Editing a nanobody against a bacterial SH3 domain-containing protein

The target is an SH3 domain-containing protein from Pseudomonadota, possibly just one domain of it: MSAIIKSFLAKYKLTNLAAALVWVVLPLTAQADSGHQAQTNKDAIVRSCPNRLCPVVQTLPKGIKFSWVLAKNGFVNIADSTLWVATTDIK

The binder is a 120-residue nanobody, which starts as: QVQLQESGGGLVQPGGSLRLSCAASGSSFSIIRNGWYRQAPGKQREQVATIYPNGYAKYADSVKGRFTISRDNAKNTVYLQMNSLKPEDTAVYYCNAVYITNGGWILASWGQGTQVTVSS

The predicted pose of the binder on its target:
Amino acid sequence: MSAIIKSFLAKYKLTNLAAALVWVVLPLTAQADSGHQAQTNKDAIVRSCPNRLCPVVQTLPKGIKFSWVLAKNGFVNIADSTLWVATTDIK
Amino acid sequence: QVQLQESGGGLVQPGGSLRLSCAASGSSFSIIRNGWYRQAPGKQREQVATIYPNGYAKYADSVKGRFTISRDNAKNTVYLQMNSLKPEDTAVYYCNAVYITNGGWILASWGQGTQVTVSS
């Protein structure tokens, strides 16, 4: 009886659950250390790629806040996504 | 906060088809982009398909012509129709949403993933 219970507990290793919970909490902490924050300073044009000839996919009103890390060709990438806004449209 | 749940993964033979679904739930949000990503063992996560609210869609070269992303706005659900599946399409597939909160912040959420296995 005791050996069967020990066999069940050994099969339920919970190491990955602790790692998963840490990962859920850690993304919030890591984001605070690694990103820049911006706010749209006008109605901002959002494009699918970092170029003024790229398709417009969204327009954001003034006052929308977001984080960014990556910048290219005078555009910033919104929230590590495929959304790009020109630096002239943010502050 | 937006929660995302994938479904529709499974085992399929080469040349077969699957349709993945990604249901979004939560309150007071406006989605501005949906995406599908995949990660095979030992590889980096890669973008597969993206759709914007205006219906514009983009695809990775490796899936163009075989995969179709679509959105049902009434259900807050995004689909990935995968046709002509190949063994190299085997991966965990993740959905992603970028959205505006009622407080005027842009945030992102990820699903937990669904396994797709293409094997004879």
């Amino acid at each position: 009886m005791s050996a069967i219970i020990k066999s069940f507990l050994a099969k339920y290793k919970l190491t990955n659950l602790a790692a998963a919970l840490v990962w859920v909490v850690l993304p919030l902490t890591a984001q605070a250390d690694s990103g820049h924050q911006a706010q749209t300073n006008k109605d901002a044009i959002v494009r699918s790629c970092p170029n003024r000839l790229c398709p417009v996919v969204q327009t954001l009103p003034k006052g929308i806040k977001f984080s960014w890390v990556l910048a290219k060709n005078g555009f910033v990438n919104i929230a590590d996504s495929t959304l790009w806004v020109a630096t002239t449209d943010i502050k | 906060q937006v929660q995302l749940q994938e479904s529709g993964g499974g085992l399929v033979q080469p040349g077969g088809s699957l349709r993945l679904s990604c249901a979004a739930s939560g309150s007071s949000f406006s989605i501005i982009r949906n995406g599908w990503y995949r990660q095979a063992p030992g590889k980096q996560r890669e973008q597969v398909a993206t759709i914007y609210p205006n219906g514009y869609a983009k695809y990775a070269d490796s899936v163009k012509g075989r995969f179709t992303i679509s959105r049902d706005n009434a259900k807050n659900t995004v689909y990935l129709q995968m046709n002509s599946l190949k063994p190299e399409d085997t991966a965990v597939y993740y959905c992603n949403a970028v959205y505006i909160t009622n407080g005027g912040w842009i945030l992102a959420s990820w699903g937990q993933g669904t396994q797709v296995t293409v094997s004879s």

The site combines target strand residues, including V57, Q58, L60 and I64 to F66, with loop residues such as S48, P55, I78 and D80 to L83. The nanobody's CDR1 and CDR2 loops cover the area around target V57, T82 and L83, while CDR3 runs alongside target K65. Numbering is sequential along each chain and follows no antibody scheme.

The structures here, and every verdict on binding, come from computation rather than measurement. Each step makes one edit to the working design, the best nanobody so far, and is compared with it.

What does I106M, in CDR3, do to the complex?

Prediction: it is strongly destabilized. Binder I106 nestles among target L60, I64, F66 and I78, and its backbone hydrogen-bonds to that of target K65. Methionine keeps most of this but loses F66, and binder I32 loses target L83. Both side chains are hydrophobic, so the likely issue is shape, with a flexible, unbranched chain filling the pocket less well.

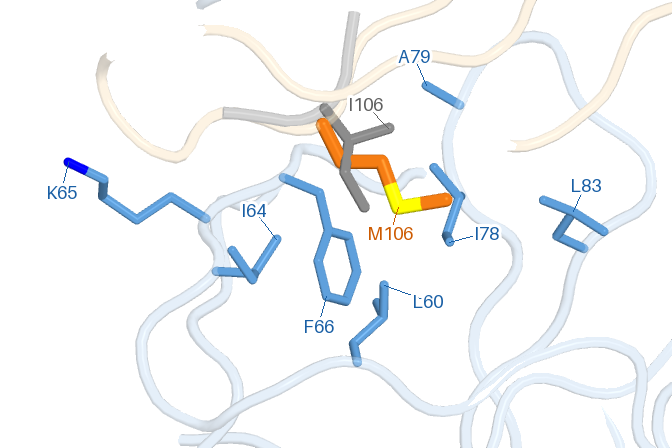
I106M near target L60, I64, F66 and I78, with the old side chain gray, the new one orange and target residues blue. The close-ups each come from a single predicted structure, whose polar contacts are dashed; the description keeps to bonds found in a majority of the models.

How does I106E fare at the same position?

Prediction: it underperforms badly in silico, and the nanobody can no longer be placed reliably on the target. Glutamate would bring a charge into the greasy pocket that isoleucine occupies, probably giving up its water with little in return.

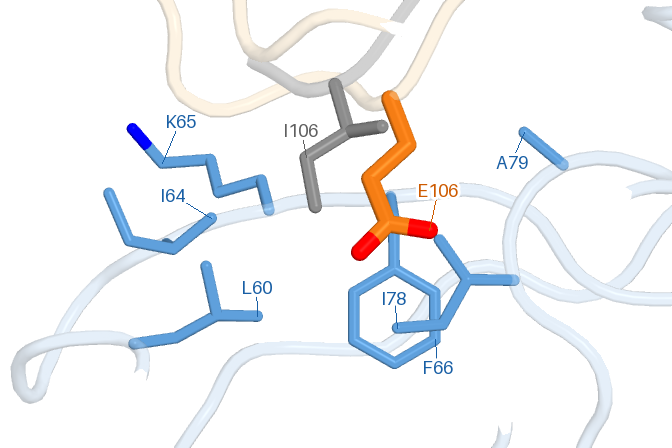
I106E laid onto the earlier pose, with target L60, I64, F66 and I78.

What happens with G104R, also in CDR3?

Prediction: computed affinity holds about level, and glycine stays. Both residues bond backbone to backbone with target K65. Arginine also rests against target I64 and hydrogen-bonds to the backbone of target K62. There is evidently room for a long side chain, but extra contacts need not add up to a gain.

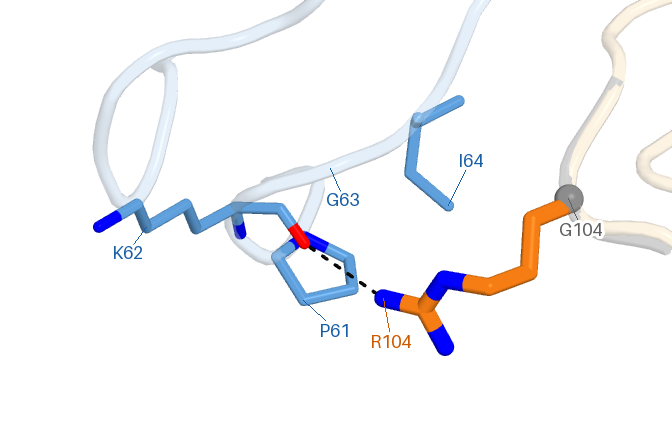
G104R beside target P61, K62, G63 and I64.

What is the effect of T50M, in CDR2?

Prediction: the variant performs about as well as the working design and is not kept. Binder T50 only grazes target T82, whereas methionine lies against it. Hydrogen bonds also appear from binder Q47 to target S81 and from binder N54 to the backbone of target V56. The contacts do not explain why this brings no benefit.

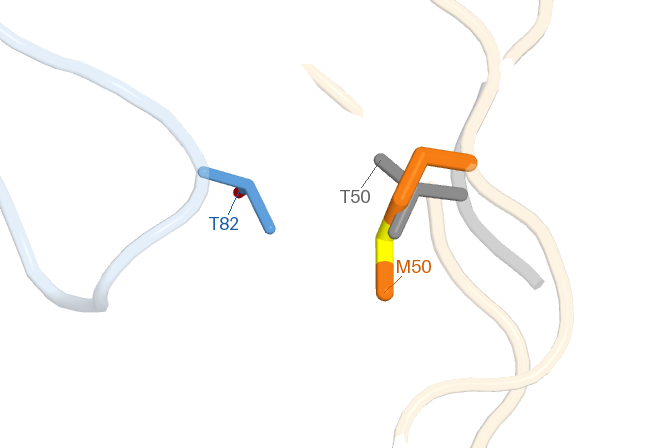
T50M next to target T82.

How does the complex respond to I106W?

Prediction: modelled affinity decreases sharply, and no dependable binding arrangement emerges. Tryptophan is hydrophobic, but its rigid double ring is probably too big for the space among target L60, I64, F66 and I78. Taken with methionine and glutamate, it suggests that this pocket selects for size and shape as well as greasiness. I106 stays.

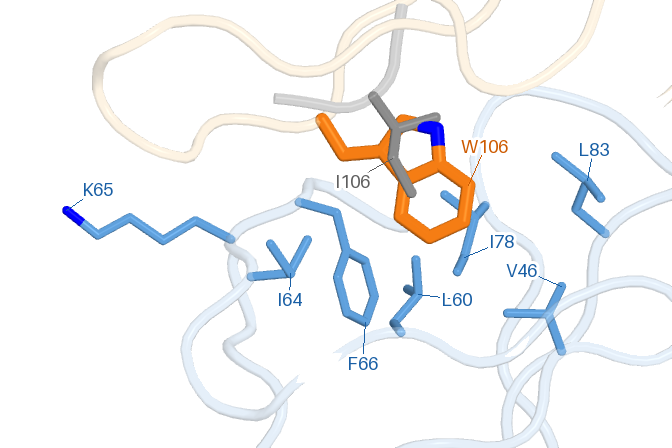
I106W among target residues including V46, L60, I64, F66 and I78.

What about T50V, back in CDR2?

Prediction: it outperforms in silico and becomes the working design. Valine has nearly the shape of threonine, with a methyl in place of the hydroxyl, and it turns a glancing touch with target T82 into real packing. Methionine reached T82 too without helping, so the advantage plausibly comes from a nonpolar surface on a compact, branched side chain.

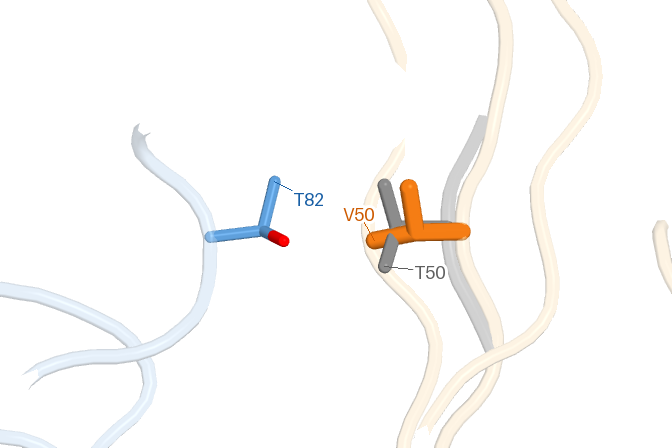
T50V next to target T82.

Where does W105Y, in CDR3, leave the design?

Prediction: the complex is about as stable as before, and tryptophan is retained. In the working design, binder W105 lies against target K65 and F66. Tyrosine holds on to K65 and gives up F66. A smaller aromatic ring seems sufficient, perhaps because it still offers a flat face to the lysine's hydrocarbon stem.

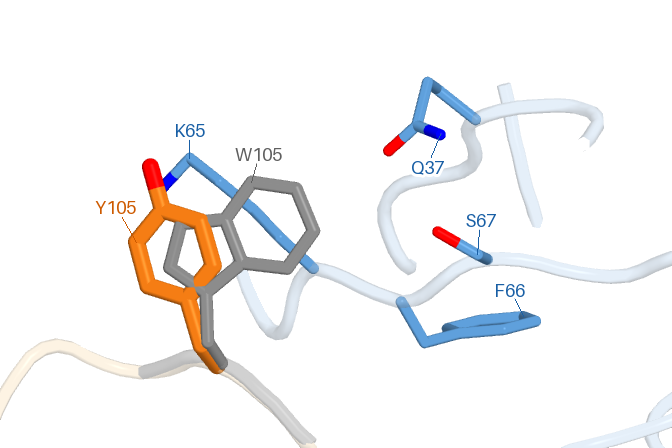
W105Y with target Q37, K65, F66 and S67.

What does Y52H do in CDR2?

Prediction: it destabilizes the modelled complex and is dropped. Binder Y52 spans target S48, V57, T82 and L83 and hydrogen-bonds to the T82 backbone, while histidine keeps only V57. The nanobody moves, and binder V50 loses target T82. Target D80 also loses the salt bridge from binder R33 and the hydrogen bond from binder Y37 that the working design has. The shorter, more polar ring probably cannot bridge this part of the site.

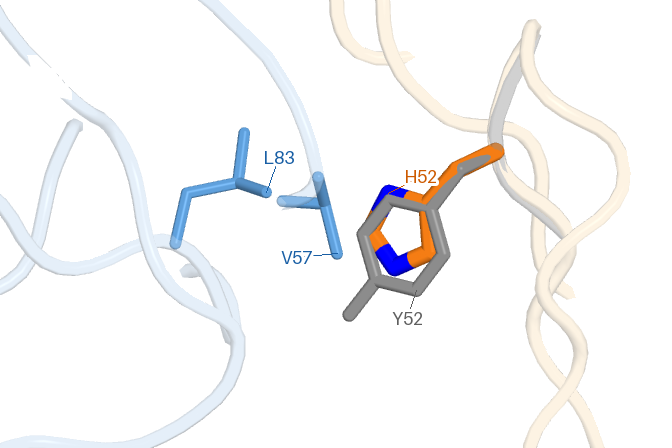
Y52H with target V57 and L83, the old binder laid onto the new pose.

How does I100Q, in CDR3, compare?

Prediction: it underperforms by a wide margin, leaving the nanobody's position uncertain. Binder I100 only brushes target L60 and I64, so its direct contacts hardly account for the loss. It may shield the edge of that hydrophobic patch or support the shape of CDR3, jobs that a polar glutamine could do poorly.

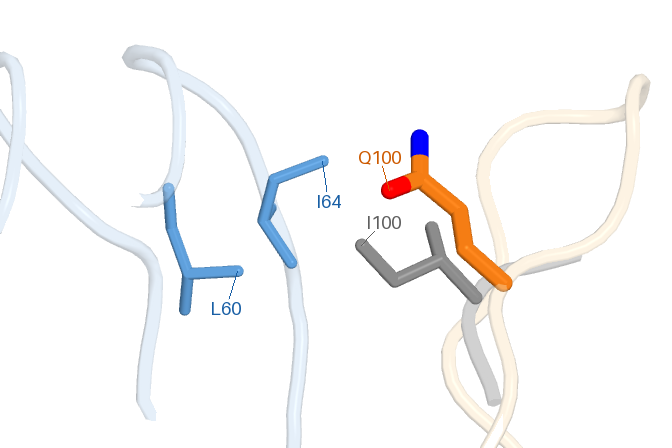
I100Q laid onto the earlier pose, with target L60 and I64.

What comes of G104V?

Prediction: expected affinity decreases steeply, so glycine remains. The backbone bond to target K65 survives, but the nanobody sits differently. Binder Y52 gains a hydrogen bond to target T82, while binder R33 and Y37 lose target D80 and binder V50 loses T82. Arginine was tolerated here, so bulk alone is an unlikely cause. Valine branches right beside the backbone, which may strain the conformation this loop needs.

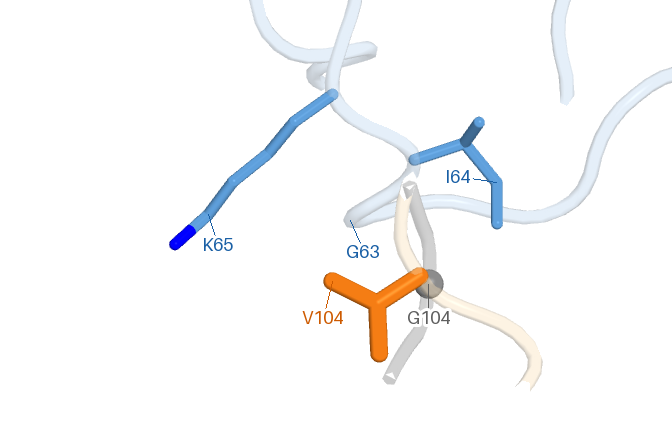
G104V beside target G63, I64 and K65.

What does W105Q make of the neighboring position?

Prediction: the complex is severely destabilized, and no trustworthy placement is found. Glutamine removes the ring that covers target K65 and F66. Since tyrosine was an adequate substitute, the inference is that position 105 needs a broad aromatic surface, which a slim polar side chain cannot supply.

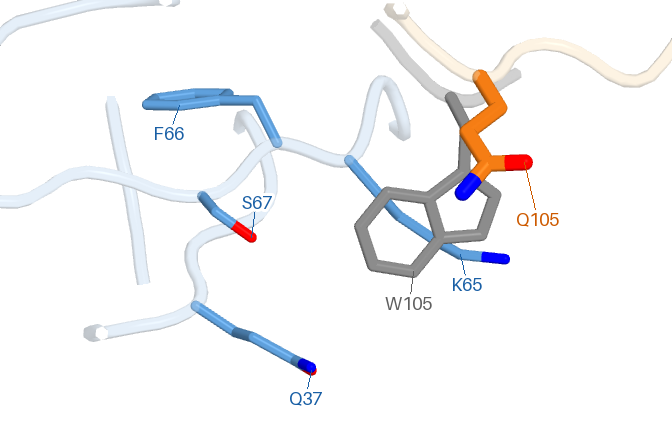
W105Q laid onto the earlier pose, with target Q37, K65, F66 and S67.

How does I100W turn out?

Prediction: it falls far behind the working design in silico, with no convincing docked arrangement. Isoleucine's light touch on target L60 and I64 might look like spare room, but a large ring may crowd that patch or the nanobody's own loop. Being hydrophobic is apparently not enough here, and I100 stays.

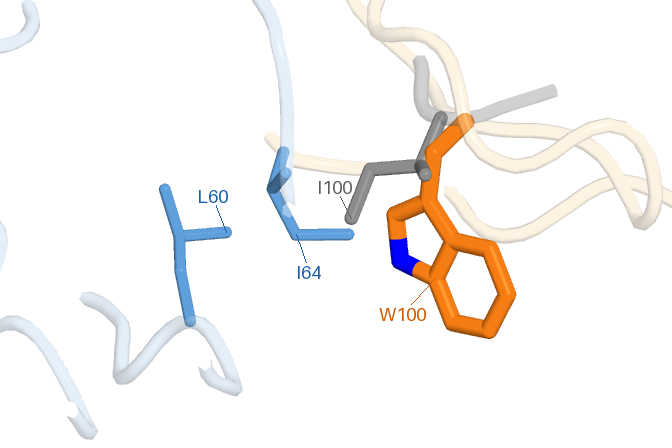
I100W laid onto the earlier pose, with target L60 and I64.

What follows from R33E, in CDR1?

Prediction: modelled affinity increases, and this becomes the working design. Binder R33 has a salt bridge with target D80, a hydrogen bond to T82 and contact with L83. Glutamate gives up the salt bridge, but fits against target S81, T82 and L83 and hydrogen-bonds to both the side chain and the backbone of T82.

The nanobody resettles as well. Binder N96 gains a hydrogen bond to the target D80 backbone, and binder V98 meets target S81. Binder Y37 lets go of D80, while binder Y52 stops packing against T82 and moves its hydrogen bond from that residue's backbone to its side chain. A closer fit along this target loop seems to outweigh the salt bridge, which may be worth little if exposed to water.

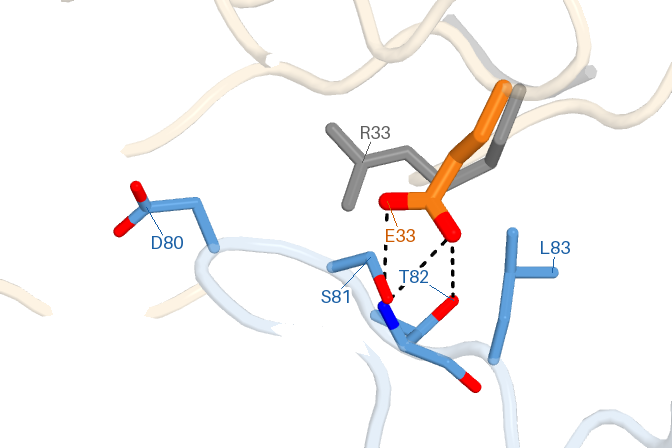
R33E with target D80, S81, T82 and L83.

What does E33T do at that position?

Prediction: the variant underperforms, so glutamate is carried forward. Threonine keeps only target L83, losing contact with S81 and the hydrogen bonds to T82. Binder N96 and A108 also part from target D80. Threonine can hydrogen-bond but is probably too short to do so here, which suggests that the previous gain took more than removing arginine.

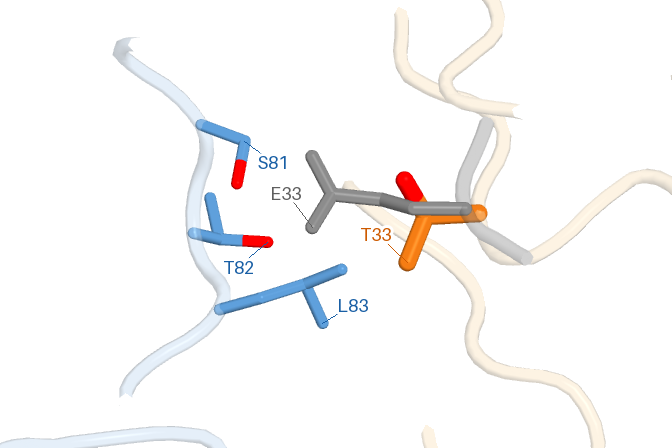
E33T with target S81, T82 and L83.

How does G104N perform?

Prediction: computed affinity is essentially unchanged, and the edit is not adopted. Asparagine preserves the backbone bond to target K65 and adds contact with target I64, while binder N54 picks up target V57. Like arginine and unlike valine, it has no branch at its first side-chain carbon, which fits the idea that backbone freedom matters here.

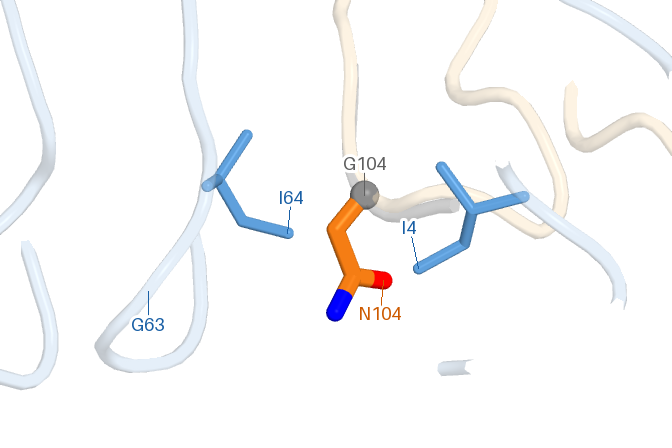
G104N with target I4, G63 and I64, the old binder laid onto the new pose.

What happens one residue earlier, with G103I?

Prediction: it ties, roughly, with the working design, which stays as it is. The backbone of binder G103 hydrogen-bonds to target K65, whereas isoleucine makes no lasting contact with the target. That bond appears dispensable, and this position accepts branching more readily than its neighbor does.

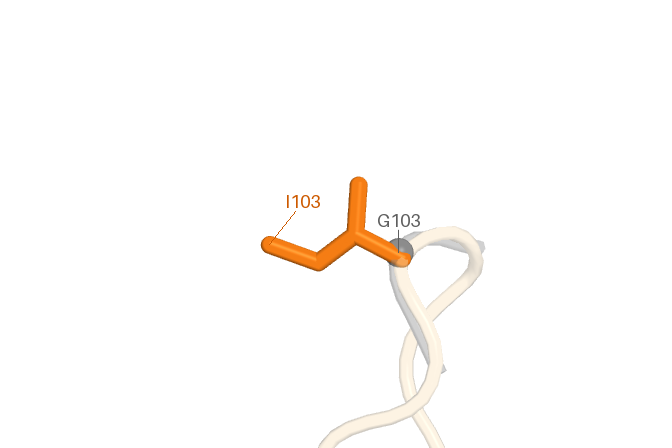
G103I with the old binder laid onto the new pose and no target residue near enough to draw.

And what of G103A?

Prediction: the complex is neither clearly stabilized nor destabilized, and glycine is kept. Alanine trades the hydrogen bond for a faint touch on target K65, and the nanobody repositions. With both a small and a larger side chain tolerated, position 103 probably contributes little to the interface.

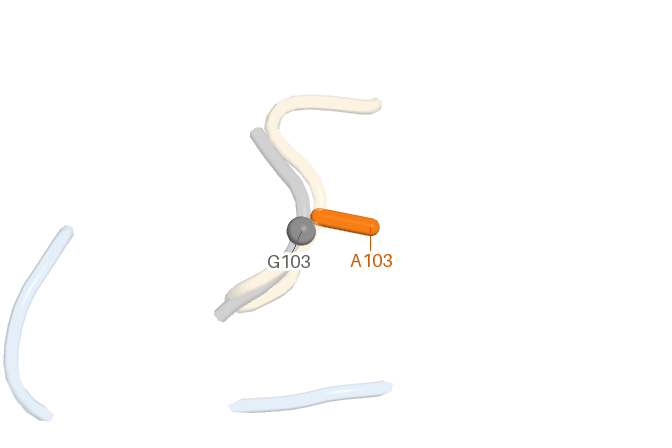
G103A with the old binder laid onto the new pose and no target residue near enough to draw.

What is the result of Y56D, in CDR2?

Prediction: expected affinity stays much the same, and tyrosine remains. Binder Y56 lies over target P55 and V57, while aspartate just skims V57. The contacts do not explain why losing the ring costs so little, though it may sit at the rim of the interface, where a charge can stay in water.

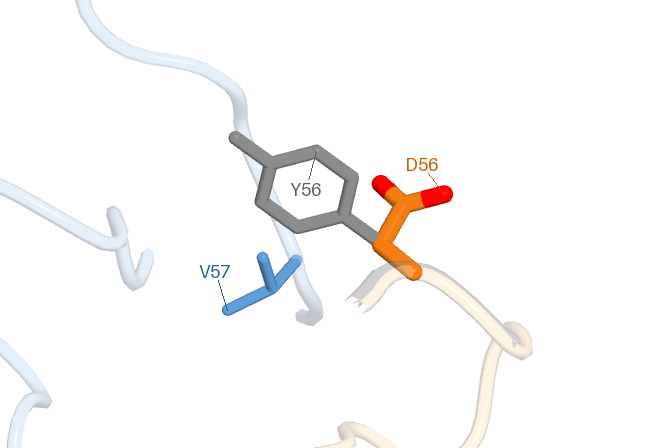
Y56D with target V57, the old binder laid onto the new pose.

How does I100L fare in CDR3?

Prediction: it performs on a par with the working design and does not replace it. Leucine settles against target I64, where isoleucine only brushes L60 and I64. Set beside glutamine and tryptophan, this points to a need for a medium-sized aliphatic side chain, with some freedom in its branching.

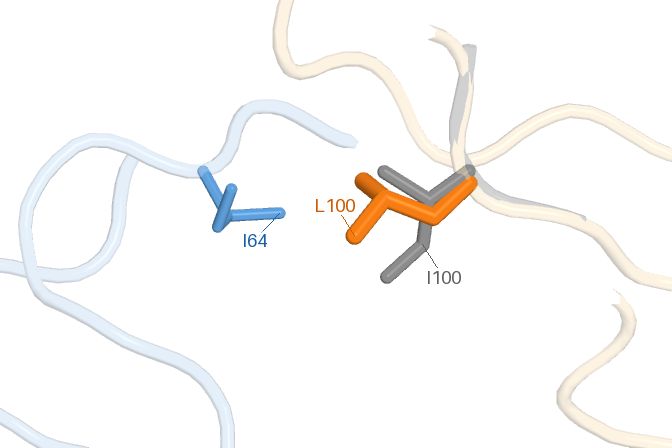
I100L with target I64, the old binder laid onto the new pose.

The best design overall carries T50V and R33E. It far outperforms the starting nanobody in silico, and its interface is predicted with confidence. Its sequence is: QVQLQESGGGLVQPGGSLRLSCAASGSSFSIIENGWYRQAPGKQREQVAVIYPNGYAKYADSVKGRFTISRDNAKNTVYLQMNSLKPEDTAVYYCNAVYITNGGWILASWGQGTQVTVSS

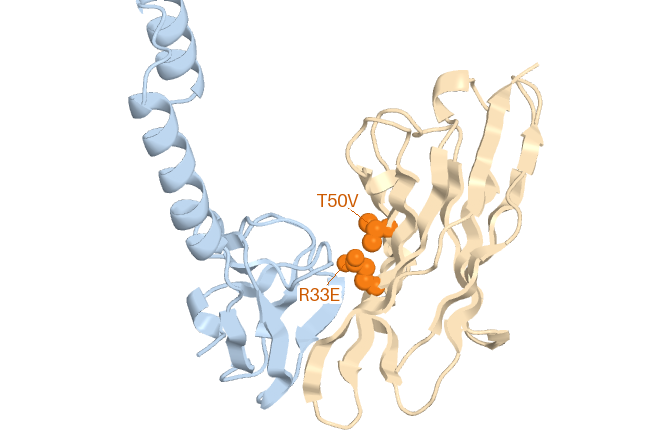
The final complex, with the target pale blue, the binder pale orange and the side chains that differ from the start as orange spheres.

So what does this target want from a binder? Along its L60, I64, K65, F66 and I78 surface, the predictions favor a CDR3 that pairs with the K65 backbone, with isoleucine at binder position 106, an aromatic ring at 105 and isoleucine or leucine at 100. Position 104 takes glycine, arginine or asparagine. Along the target's D80 to L83 loop, they favor glutamate at binder position 33 to hydrogen-bond with T82, a compact valine at 50, and tyrosine at 52 to bridge across to target S48 and V57. Binder positions 56 and 103 look forgiving.

The predictions argue against polar or oversized side chains at binder positions 100 and 106, methionine at 106, valine at 104, losing the ring at 105, and shorter replacements at 33 or 52. Above all, they favor side chains that fit the local shape, even at the price of a salt bridge to target D80.